Side-chain preferences of an antibody Fv against a BrnT family toxin

A loop tyrosine, followed closely by a run of acidic residues, marks the site examined here on a BrnT family toxin from Nostocales. Nearby strands offer a largely hydrophobic surface, and a helix adds an arginine and two glutamines. All structures and outcomes described here are model predictions, and none comes from an experiment.

Target: MSELRFEWDERKAKSNEQKHGVSFNEAETVFYDENARLLYDPEHSLEEDRYILLGMSASLRLLLVCHLYQESQEVIRIISARKATKREHQQYQSFLS

Starting Fv: VH: EVQLQESGPSLVKPSQTLSLTCSVTGDSRSSGMWSWIRKFPGNKLEYMGYIDIYGGKGYHPSLKSRISITRDTSKNQYYLQLNSVTTEDTATYYCARDLNDYWGQGTSVTVSS VL: DIVLTQSPATLSVTPGDSVSLSCRASQSVDTNLHWYQQKSHESPRLLIKYANKLDSGIPSRFSGSGSGTDFTLSINSVETEDFGMYFCQQWLNQLATFGGGTKLEIK

The two are predicted to dock like this:
């Protein structure tokens, strides 16, 4: 597996941590969860290269990480991150089977 | 303009492994997911499974014990393997990208002795 | 599994008629419902995404509506090129499911 590169807007990272209690440093750890899966966001999946990853962080919290993927540079740009809802926890359980 | 093309055998004997390739050309956009779908005689569609850009996979529960979806990013190819086929696996097999917004032409596979 | 039930199974119409095709989900899929057209000897073609968003290049006589469990595909003034199969697909989670299809045929 190639080493993943991450970037983000520091102002958005601060705002996200204030609103959701999730740092983008924690959010990037979700990309190393082998059980994480991409979800298509009905509100944003019409936009090219925008994805949502549902997975476990290194702090053992289940997170949704909205990000952009830049194929040519293999760079992940984190846009937002939040804790999973109860329904999303149930969804994640289906990835483990 | 993106093009998807399925290829593989048109006839497979029962108990053998069905192996299909999806070759992708002309895609100037990033794609996040690739799917395999099949259409049975009688026009029933079944979503078989997917592989995403991070290597995440998911399979239809009824196929989970005998399906494998893999990729070779250097060749821009995506593969379907279906083990232990029976005549009930006779279908037209399609690959599709992302939200299944673009499909290949399909390849007809018959499982028969 | 989320089961999608399409009705009617067959719809016979004359070009120029306006029609509606129904898709009902066994549980809420919110707006994660998509519509495909498949003509004889062709691959499926995406028409409507997310219940009501027309895909690029699809004629405006096609429209979609609904959310939750009840969805409708409408064709205003059917043209001869519109005859064929229509499928709904839910993709709420990673593993999609398809409805059984509605055949739109010439009367």
């Amino acid at each position: 597996m190639s080493e993943l590169r991450f970037e983000w807007d520091e102002r958005k990272a601060k705002s996200n941590e204030q609103k959701h209690g999730v740092s983008f440093n924690e959010a990037e750890t979700v990309f190393y969860d082998e059980n994480a899966r991409l979800l298509y966001d009905p509100e944003h999946s019409l936009e090219e290269d925008r994805y949502i990853l549902l997975g476990m962080s290194a702090s053992l919290r289940l997170l949704l990480v909205c990000h952009l993927y830049q194929e040519s540079q293999e760079v992940i740009r984190i846009i937002s991150a939040r804790k999973a809802t109860k329904r999303e926890h149930q969804q994640y359980q289906s990835f483990l089977s | 303009e993106v093009q998807l093309q399925e290829s593989g055998p048109s006839l497979v004997k029962p108990s053998q492994t069905l192996s299909l390739t999806c070759s992708v050309t002309g895609d100037s956009r990033s794609s996040g997911m690739w799917s395999w779908i099949r259409k049975f005689p009688g026009n029933k569609l079944e979503y078989m499974g997917y592989i995403d850009i991070y290597g995440g996979k998911g399979y239809h529960p009824s196929l989970k014990s005998r399906i494998s979806i893999t990729r070779d990013t250097s060749k821009n190819q995506y593969y379907l393997q279906l083990n232990s086929v029976t005549t009930e696996d006779t279908a037209t097999y399609y690959c599709a990208r992302d939200l299944n917004d673009y499909w290949g032409q399909g390849t007809s596979v018959t499982v028969s002795s | 599994d989320i089961v999608l039930t399409q009705s009617p199974a067959t719809l016979s119409v004359t070009p120029g008629d306006s029609v509606s095709l129904s898709c009902r989900a066994s549980q809420s899929v919110d707006t994660n419902l998509h519509w495909y057209q498949q003509k004889s000897h062709e691959s499926p073609r995406l028409l409507i995404k997310y219940a009501n968003k027309l895909d690029s290049g699809i004629p405006s006589r096609f429209s979609g509506s609904g959310s939750g469990t009840d969805f409708t595909l409408s064709i205003n003034s059917v043209e001869t090129e519109d005859f064929g199969m229509y499928f709904c697909q839910q993709w709420l989670n990673q593993l999609a499911t398809f409805g059984g299809g509605t055949k739109l045929e010439i009367k």

Numbering is sequential along each chain. Binder residues carry VH or VL, and unprefixed residues belong to the target. At the start, VH I53 and VH Y54 lie on the strands around L38 and Y69, while VH M33, VH D98 and VH L99 surround Y40. Each variant is built on and compared with the best design so far, called the working design, and its mutations are kept only if predicted binding improves.

The VL L92W variant is predicted to gain affinity. In CDR-L3, leucine only grazes R87 and Q91, whereas tryptophan lies against R87, Q90 and Q91 and adds a backbone hydrogen bond with Q91. The broad ring probably covers this helix better. The pose also shifts, bringing VL S28 and VL D30 to R87 and giving VL Y50 a hydrogen bond to the Y40 backbone. This becomes the working design.

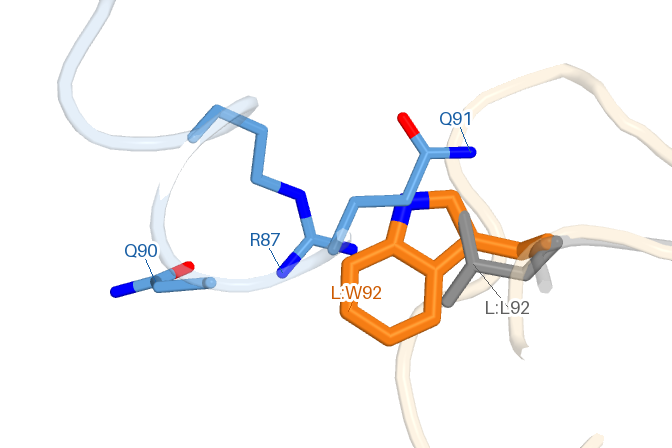
VL L92W beside R87, Q90 and Q91, with the old binder laid onto the new pose, the old side chain gray, the new one orange and target residues blue. In every panel, a dashed line is a polar contact in that particular model; only those that persist from model to model count as bonds in the text.

With VH R29K and VH S31G in CDR-H1, predicted binding improves. The arginine, salt-bridged to D49 in the shifted pose, gives way to a lysine resting against E47. Glycine, like the serine before it, only skims Y51, and the intervening VH S30 trades a backbone hydrogen bond with Y51 for a bond to E71. The loop may settle better against the acidic residues, but neither mutation can be credited alone. Both are kept.

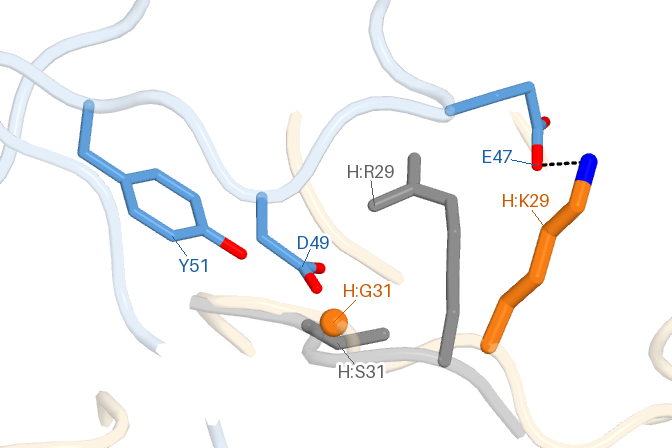
VH R29K and VH S31G with target E47, D49 and Y51.

For VL D55H with VL Q94A, modelled affinity rises above that of the working design. The CDR-L2 histidine just reaches L46, where aspartate had no stable contact. In CDR-L3, alanine preserves the backbone hydrogen bond with S94 and the contact with F95, and elsewhere VH M33 settles against Y40. Removing a negative charge near the acidic loop may help, though the two effects are not separated. Both are carried forward.

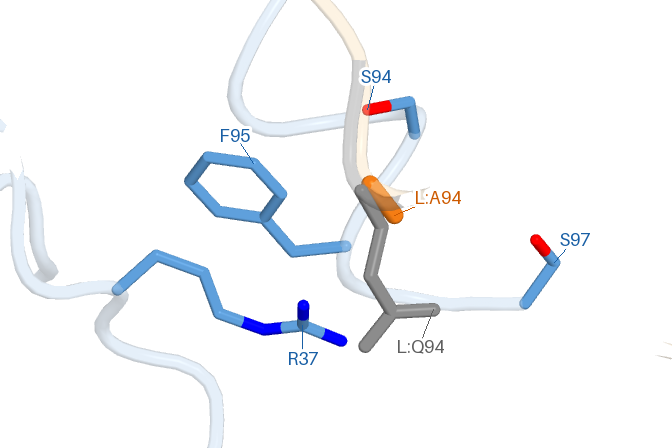
VL Q94A with target R37, S94, F95 and S97.

The variant combining VH L99I and VL S28A is predicted to keep about the same affinity. The CDR-H3 isoleucine holds L46 and adds Y40, while the CDR-L1 alanine loses a side-chain hydrogen bond to R87 but retains the backbone one. These changes may be minor or may offset each other, and neither is adopted.

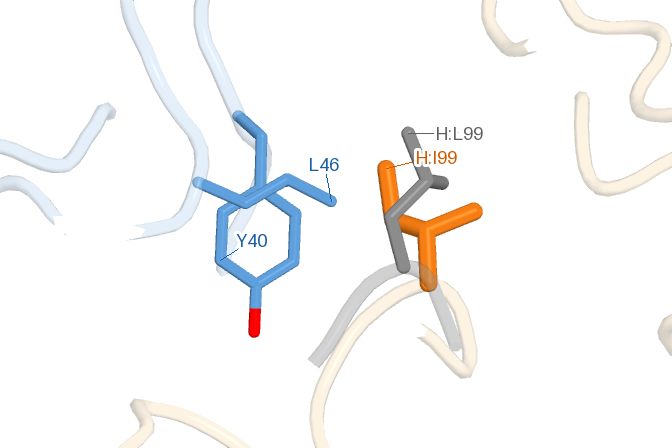
VH L99I with target Y40 and L46.

With VL S28T and VL Y50D, predicted binding suffers severely. Threonine loses both hydrogen bonds to R87. In CDR-L2, aspartate gives up the tyrosine's bond to the Y40 backbone and its packing against P42, and its charge plausibly suits the acidic loop poorly. Either mutation could account for much of the loss.

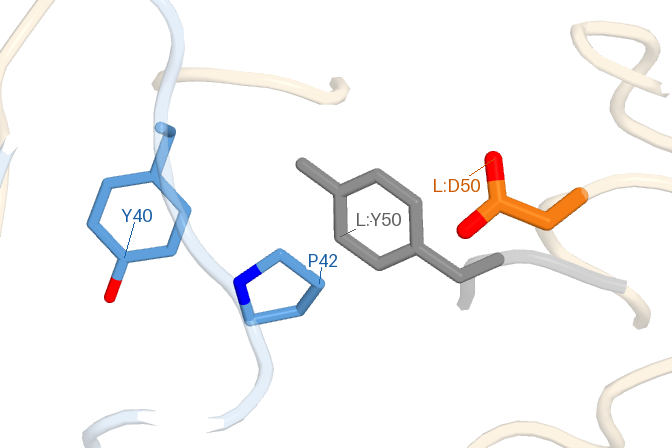
VL Y50D with target Y40 and P42.

For VH S30Y with VH Y54F, computed affinity falls far below that of the working design. The new tyrosine forfeits serine's hydrogen bond to E71 and only brushes D49 and Y51. In CDR-H2, phenylalanine still meets F31, L38 and I76, but loses Y69 and H67, including the hydrogen bond to H67. Losing two polar anchors together probably explains the result.

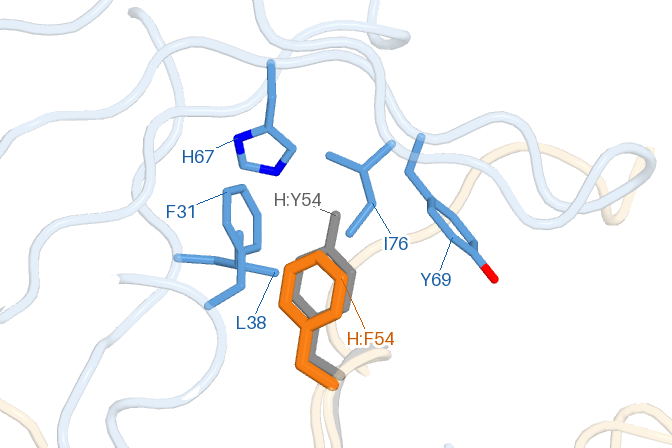
VH Y54F with target F31, L38, H67, Y69 and I76.

The VH G31Q variant is predicted to lose affinity. Glutamine reaches E71, where glycine only skimmed Y51, but E47 loses both its contact with VH K29 and a salt bridge with VH R97. A long side chain here may displace the binder from the acidic loop.

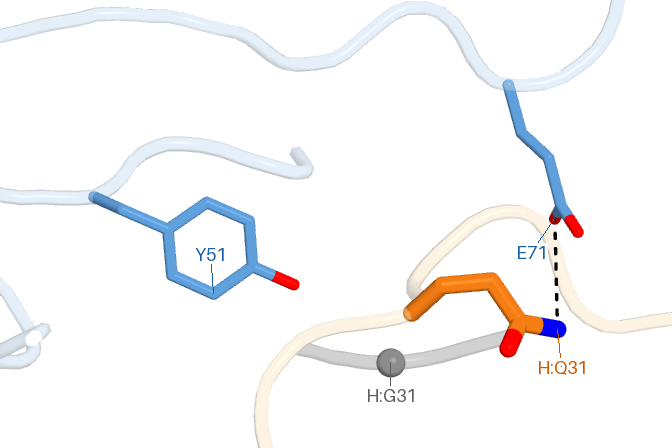
VH G31Q with target Y51 and E71.

When VH Y54F is paired with VL Y50H, modelled binding weakens. Phenylalanine again lets go of H67 and Y69. Histidine sits against Y40 and P42 but lacks the hydrogen bond to the Y40 backbone. Both positions remain aromatic, which suggests that at least one of the tyrosine hydroxyls matters.

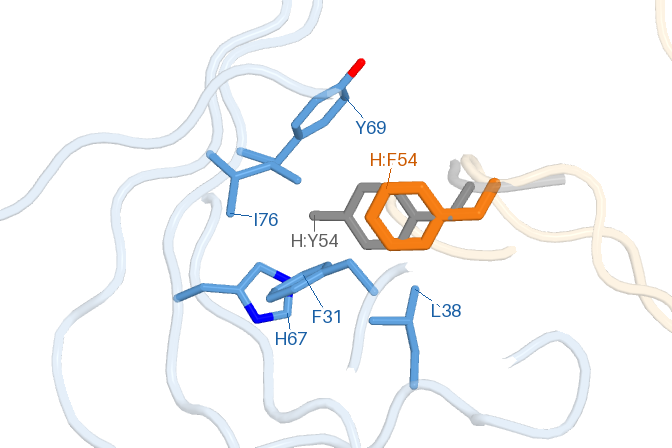
VH Y54F among target F31, L38, H67, Y69 and I76.

For VH S30V with VL A94I, expected affinity is lower than in the working design. Valine touches E71 but cannot replace serine's hydrogen bond. Isoleucine spreads over R37, S94 and F95 yet loses the backbone bond with S94, and VH K29 and VH R97 leave E47. Added nonpolar contact apparently does not repay the polar losses.

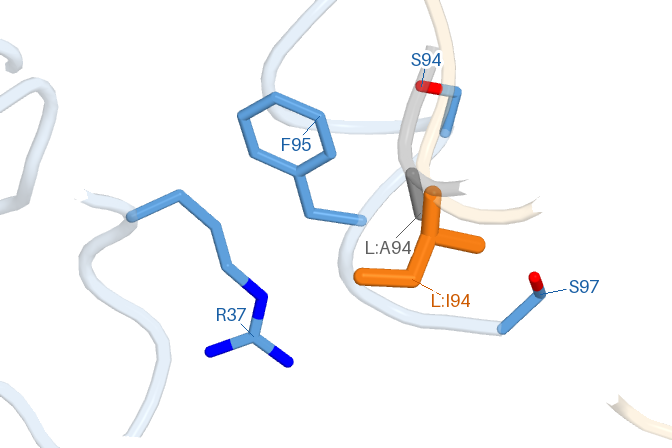
VL A94I with target R37, S94, F95 and S97.

The VL N32Y variant loses predicted affinity. This CDR-L1 asparagine only grazes Q91, and tyrosine adds no more than a glancing contact with L39. Meanwhile VH K29, VH M33 and VH Y50 lose their packing against E47, L38 and R37, respectively, so the bulky ring may disturb how the Fv sits.

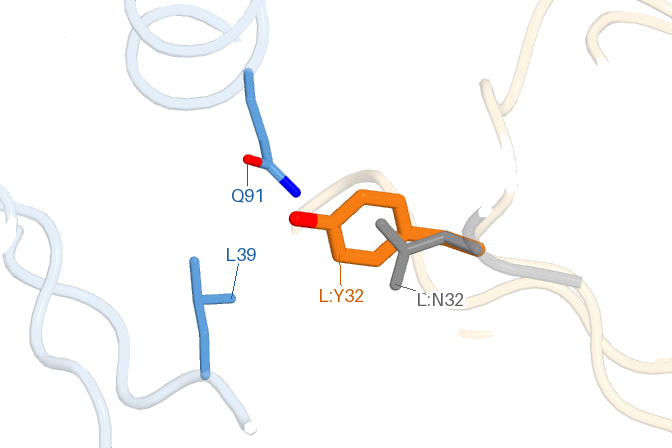
VL N32Y with target L39 and Q91.

With VH G58N in CDR-H2, computed binding suffers. Glycine has no stable target contact, and asparagine scarcely reaches R37. VH K29 and VH R97 again part from E47, but the local contacts do not explain why.

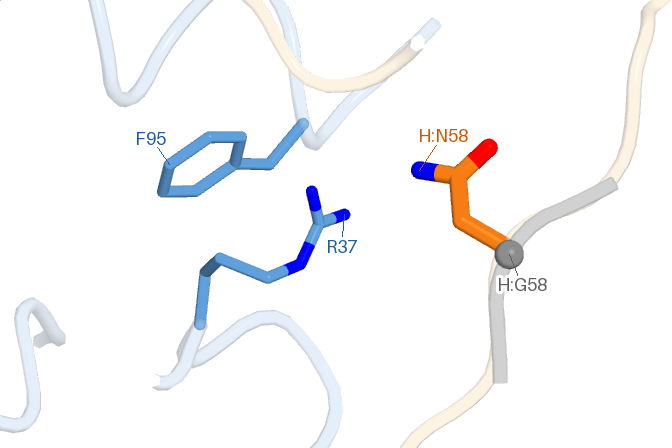
VH G58N with target R37 and F95.

For VL S28D with VL N32I, predicted affinity stays near that of the working design. Aspartate keeps the backbone bond with R87 and forms a salt bridge in place of serine's side-chain bond, while isoleucine remains at the fringe of Q91. Because VL D30 already pairs with R87, a second acid may add little. The pair is not adopted.

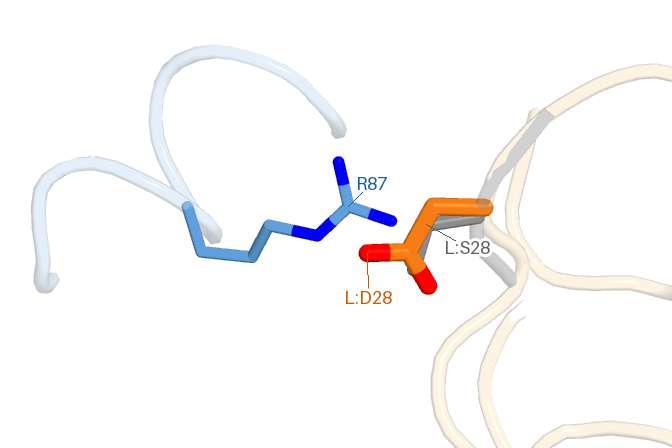
VL S28D with target R87.

The variant carrying VL S28A alone is predicted to keep its affinity. The side-chain hydrogen bond to R87 disappears and the backbone bond persists, so the serine hydroxyl appears dispensable. The working design is unchanged.

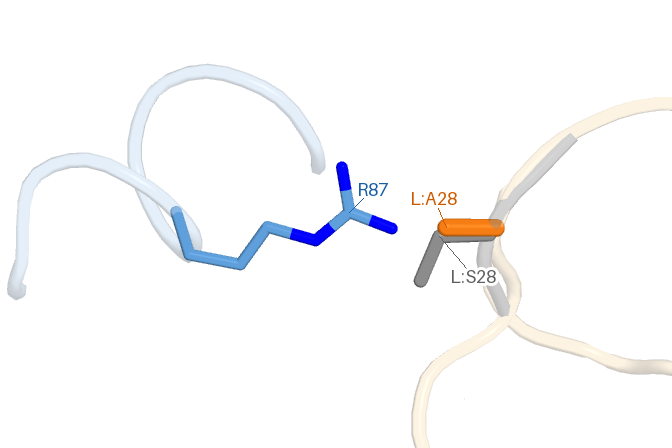
VL S28A with target R87.

With VL D30E and VL W91Y, modelled binding declines. Glutamate retains the salt bridge to R87 without aspartate's close packing, and VL S28 loses a hydrogen bond to that arginine. Neither aromatic residue at VL 91 contacts the target steadily. The longer acid may fit less well, although an indirect effect through CDR-L3 is also possible.

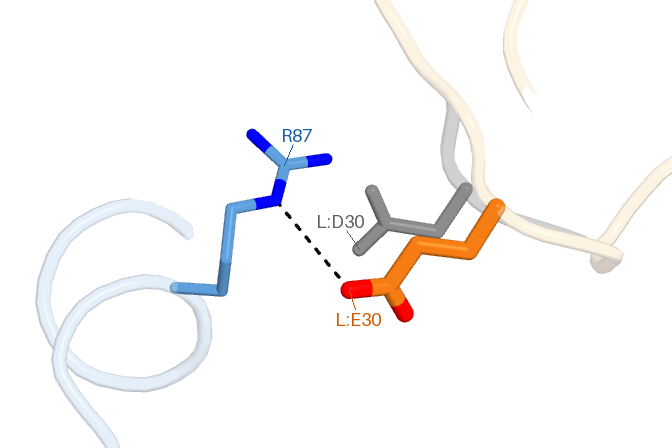
VL D30E with target R87.

For VH K29V, predicted affinity drops far below that of the working design. Lysine lies against E47, whereas valine finds no lasting partner. The VH R97 salt bridge to E47 and the VH D98 hydrogen bond to Y40 also break. A long, positive side chain here probably helps hold the acidic loop against the binder.

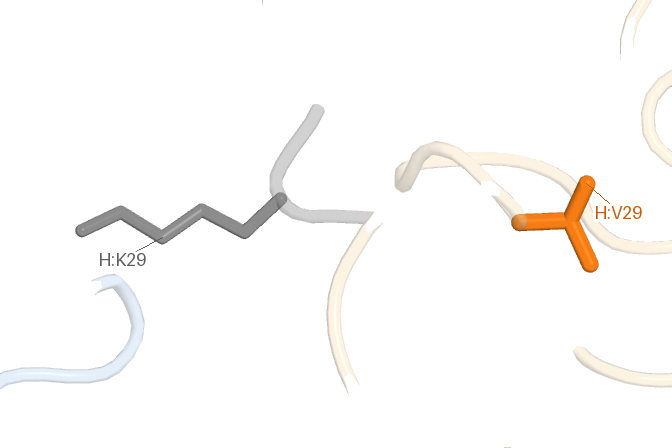
VH K29V, with the old binder laid onto the new pose and no target residue near enough to draw.

The VH I53F variant is predicted to lose affinity. This CDR-H2 isoleucine fits among L38, Y51 and Y69, but phenylalanine keeps only Y69, which neighboring VH Y54 then loses. The ring seems too large or too flat for the space.

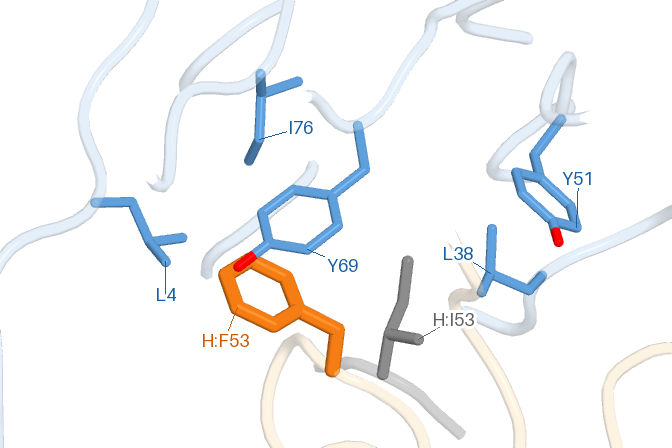
VH I53F with target L4, L38, Y51, Y69 and I76.

With VH D98S in CDR-H3, expected binding weakens. Aspartate both lies against Y40 and hydrogen-bonds to it, while serine makes no stable contact, presumably for lack of reach. VH M33 also comes away from Y40.

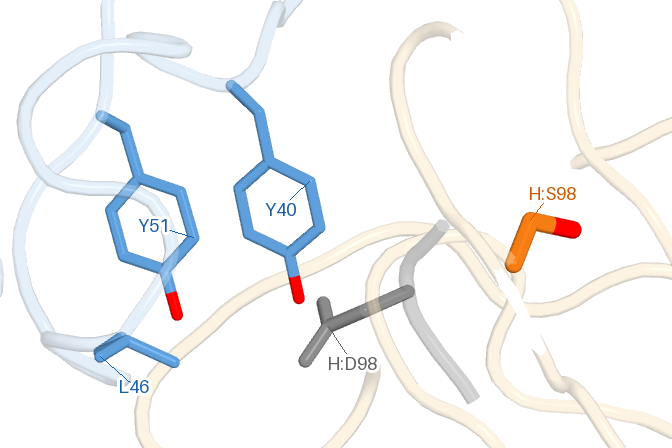
VH D98S with target Y40, L46 and Y51.

For VH I53V with VL S28P, computed affinity is reduced relative to the working design. Valine retains Y69 but loses L38 and Y51, and proline keeps only the backbone bond with R87. Since alanine at VL 28 does the same without penalty, the shortened VH side chain is the likelier cause, though proline could also strain its loop.

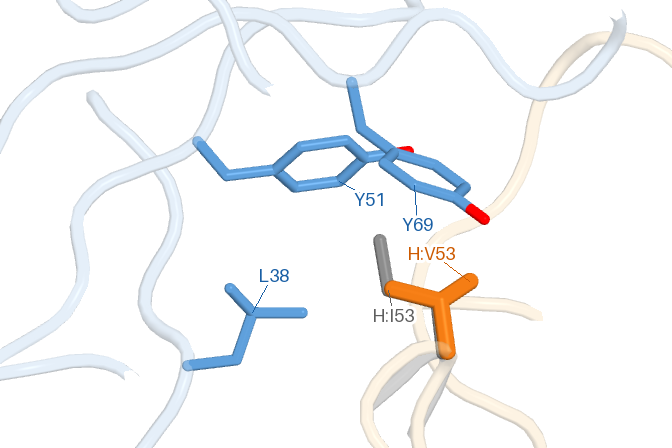
VH I53V with target L38, Y51 and Y69.

The best design overall carries VH R29K, VH S31G, VL D55H, VL L92W and VL Q94A. It is predicted to bind far better than the starting Fv, and its interface is modelled with confidence.

Final Fv: VH: EVQLQESGPSLVKPSQTLSLTCSVTGDSKSGGMWSWIRKFPGNKLEYMGYIDIYGGKGYHPSLKSRISITRDTSKNQYYLQLNSVTTEDTATYYCARDLNDYWGQGTSVTVSS VL: DIVLTQSPATLSVTPGDSVSLSCRASQSVDTNLHWYQQKSHESPRLLIKYANKLHSGIPSRFSGSGSGTDFTLSINSVETEDFGMYFCQQWWNALATFGGGTKLEIK

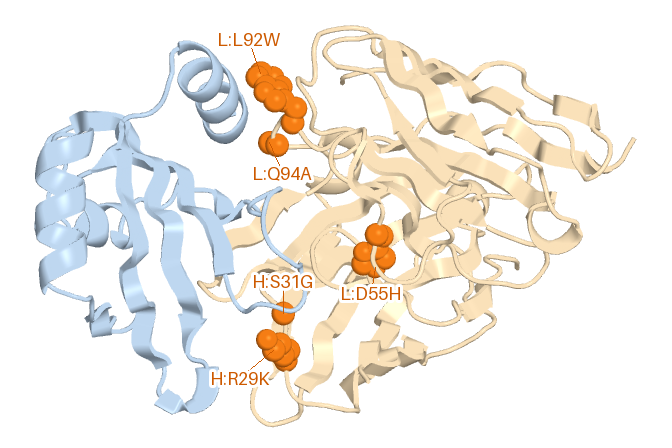
The whole final complex, with the target pale blue, the binder pale orange and side chains that differ from the start as orange spheres.

The predictions favor a binder that engages the strands, the acidic loop and the helix together. On the strands, they favor isoleucine at VH 53 to span L38, Y51 and Y69, and tyrosine at VH 54 to combine hydrophobic packing with a hydrogen bond to H67. Around Y40, they favor the hydrogen bonds of VH D98 and VL Y50. E47 is best met by long basic side chains at VH 29 and VH 97, with serine at VH 30 bonding to E71 and glycine at VH 31. On the helix, they favor tryptophan at VL 92 across R87, Q90 and Q91, aspartate at VL 30 against R87, and a residue such as alanine at VL 94 that preserves the backbone bond with S94. VL 28 tolerates serine, alanine or aspartate.

The predictions disfavor valine at VH 29, shortening VH D98, resizing VH I53, and adding glutamine at VH 31, asparagine at VH 58 or tyrosine at VL 32. On the evidence of paired mutations, they also disfavor giving up the hydroxyl bonds of VH S30, VH Y54 and VL Y50. Many variants with weaker predicted binding lose contact with E47 even when the mutation lies elsewhere, so a new local contact is best judged by what it costs across the whole interface.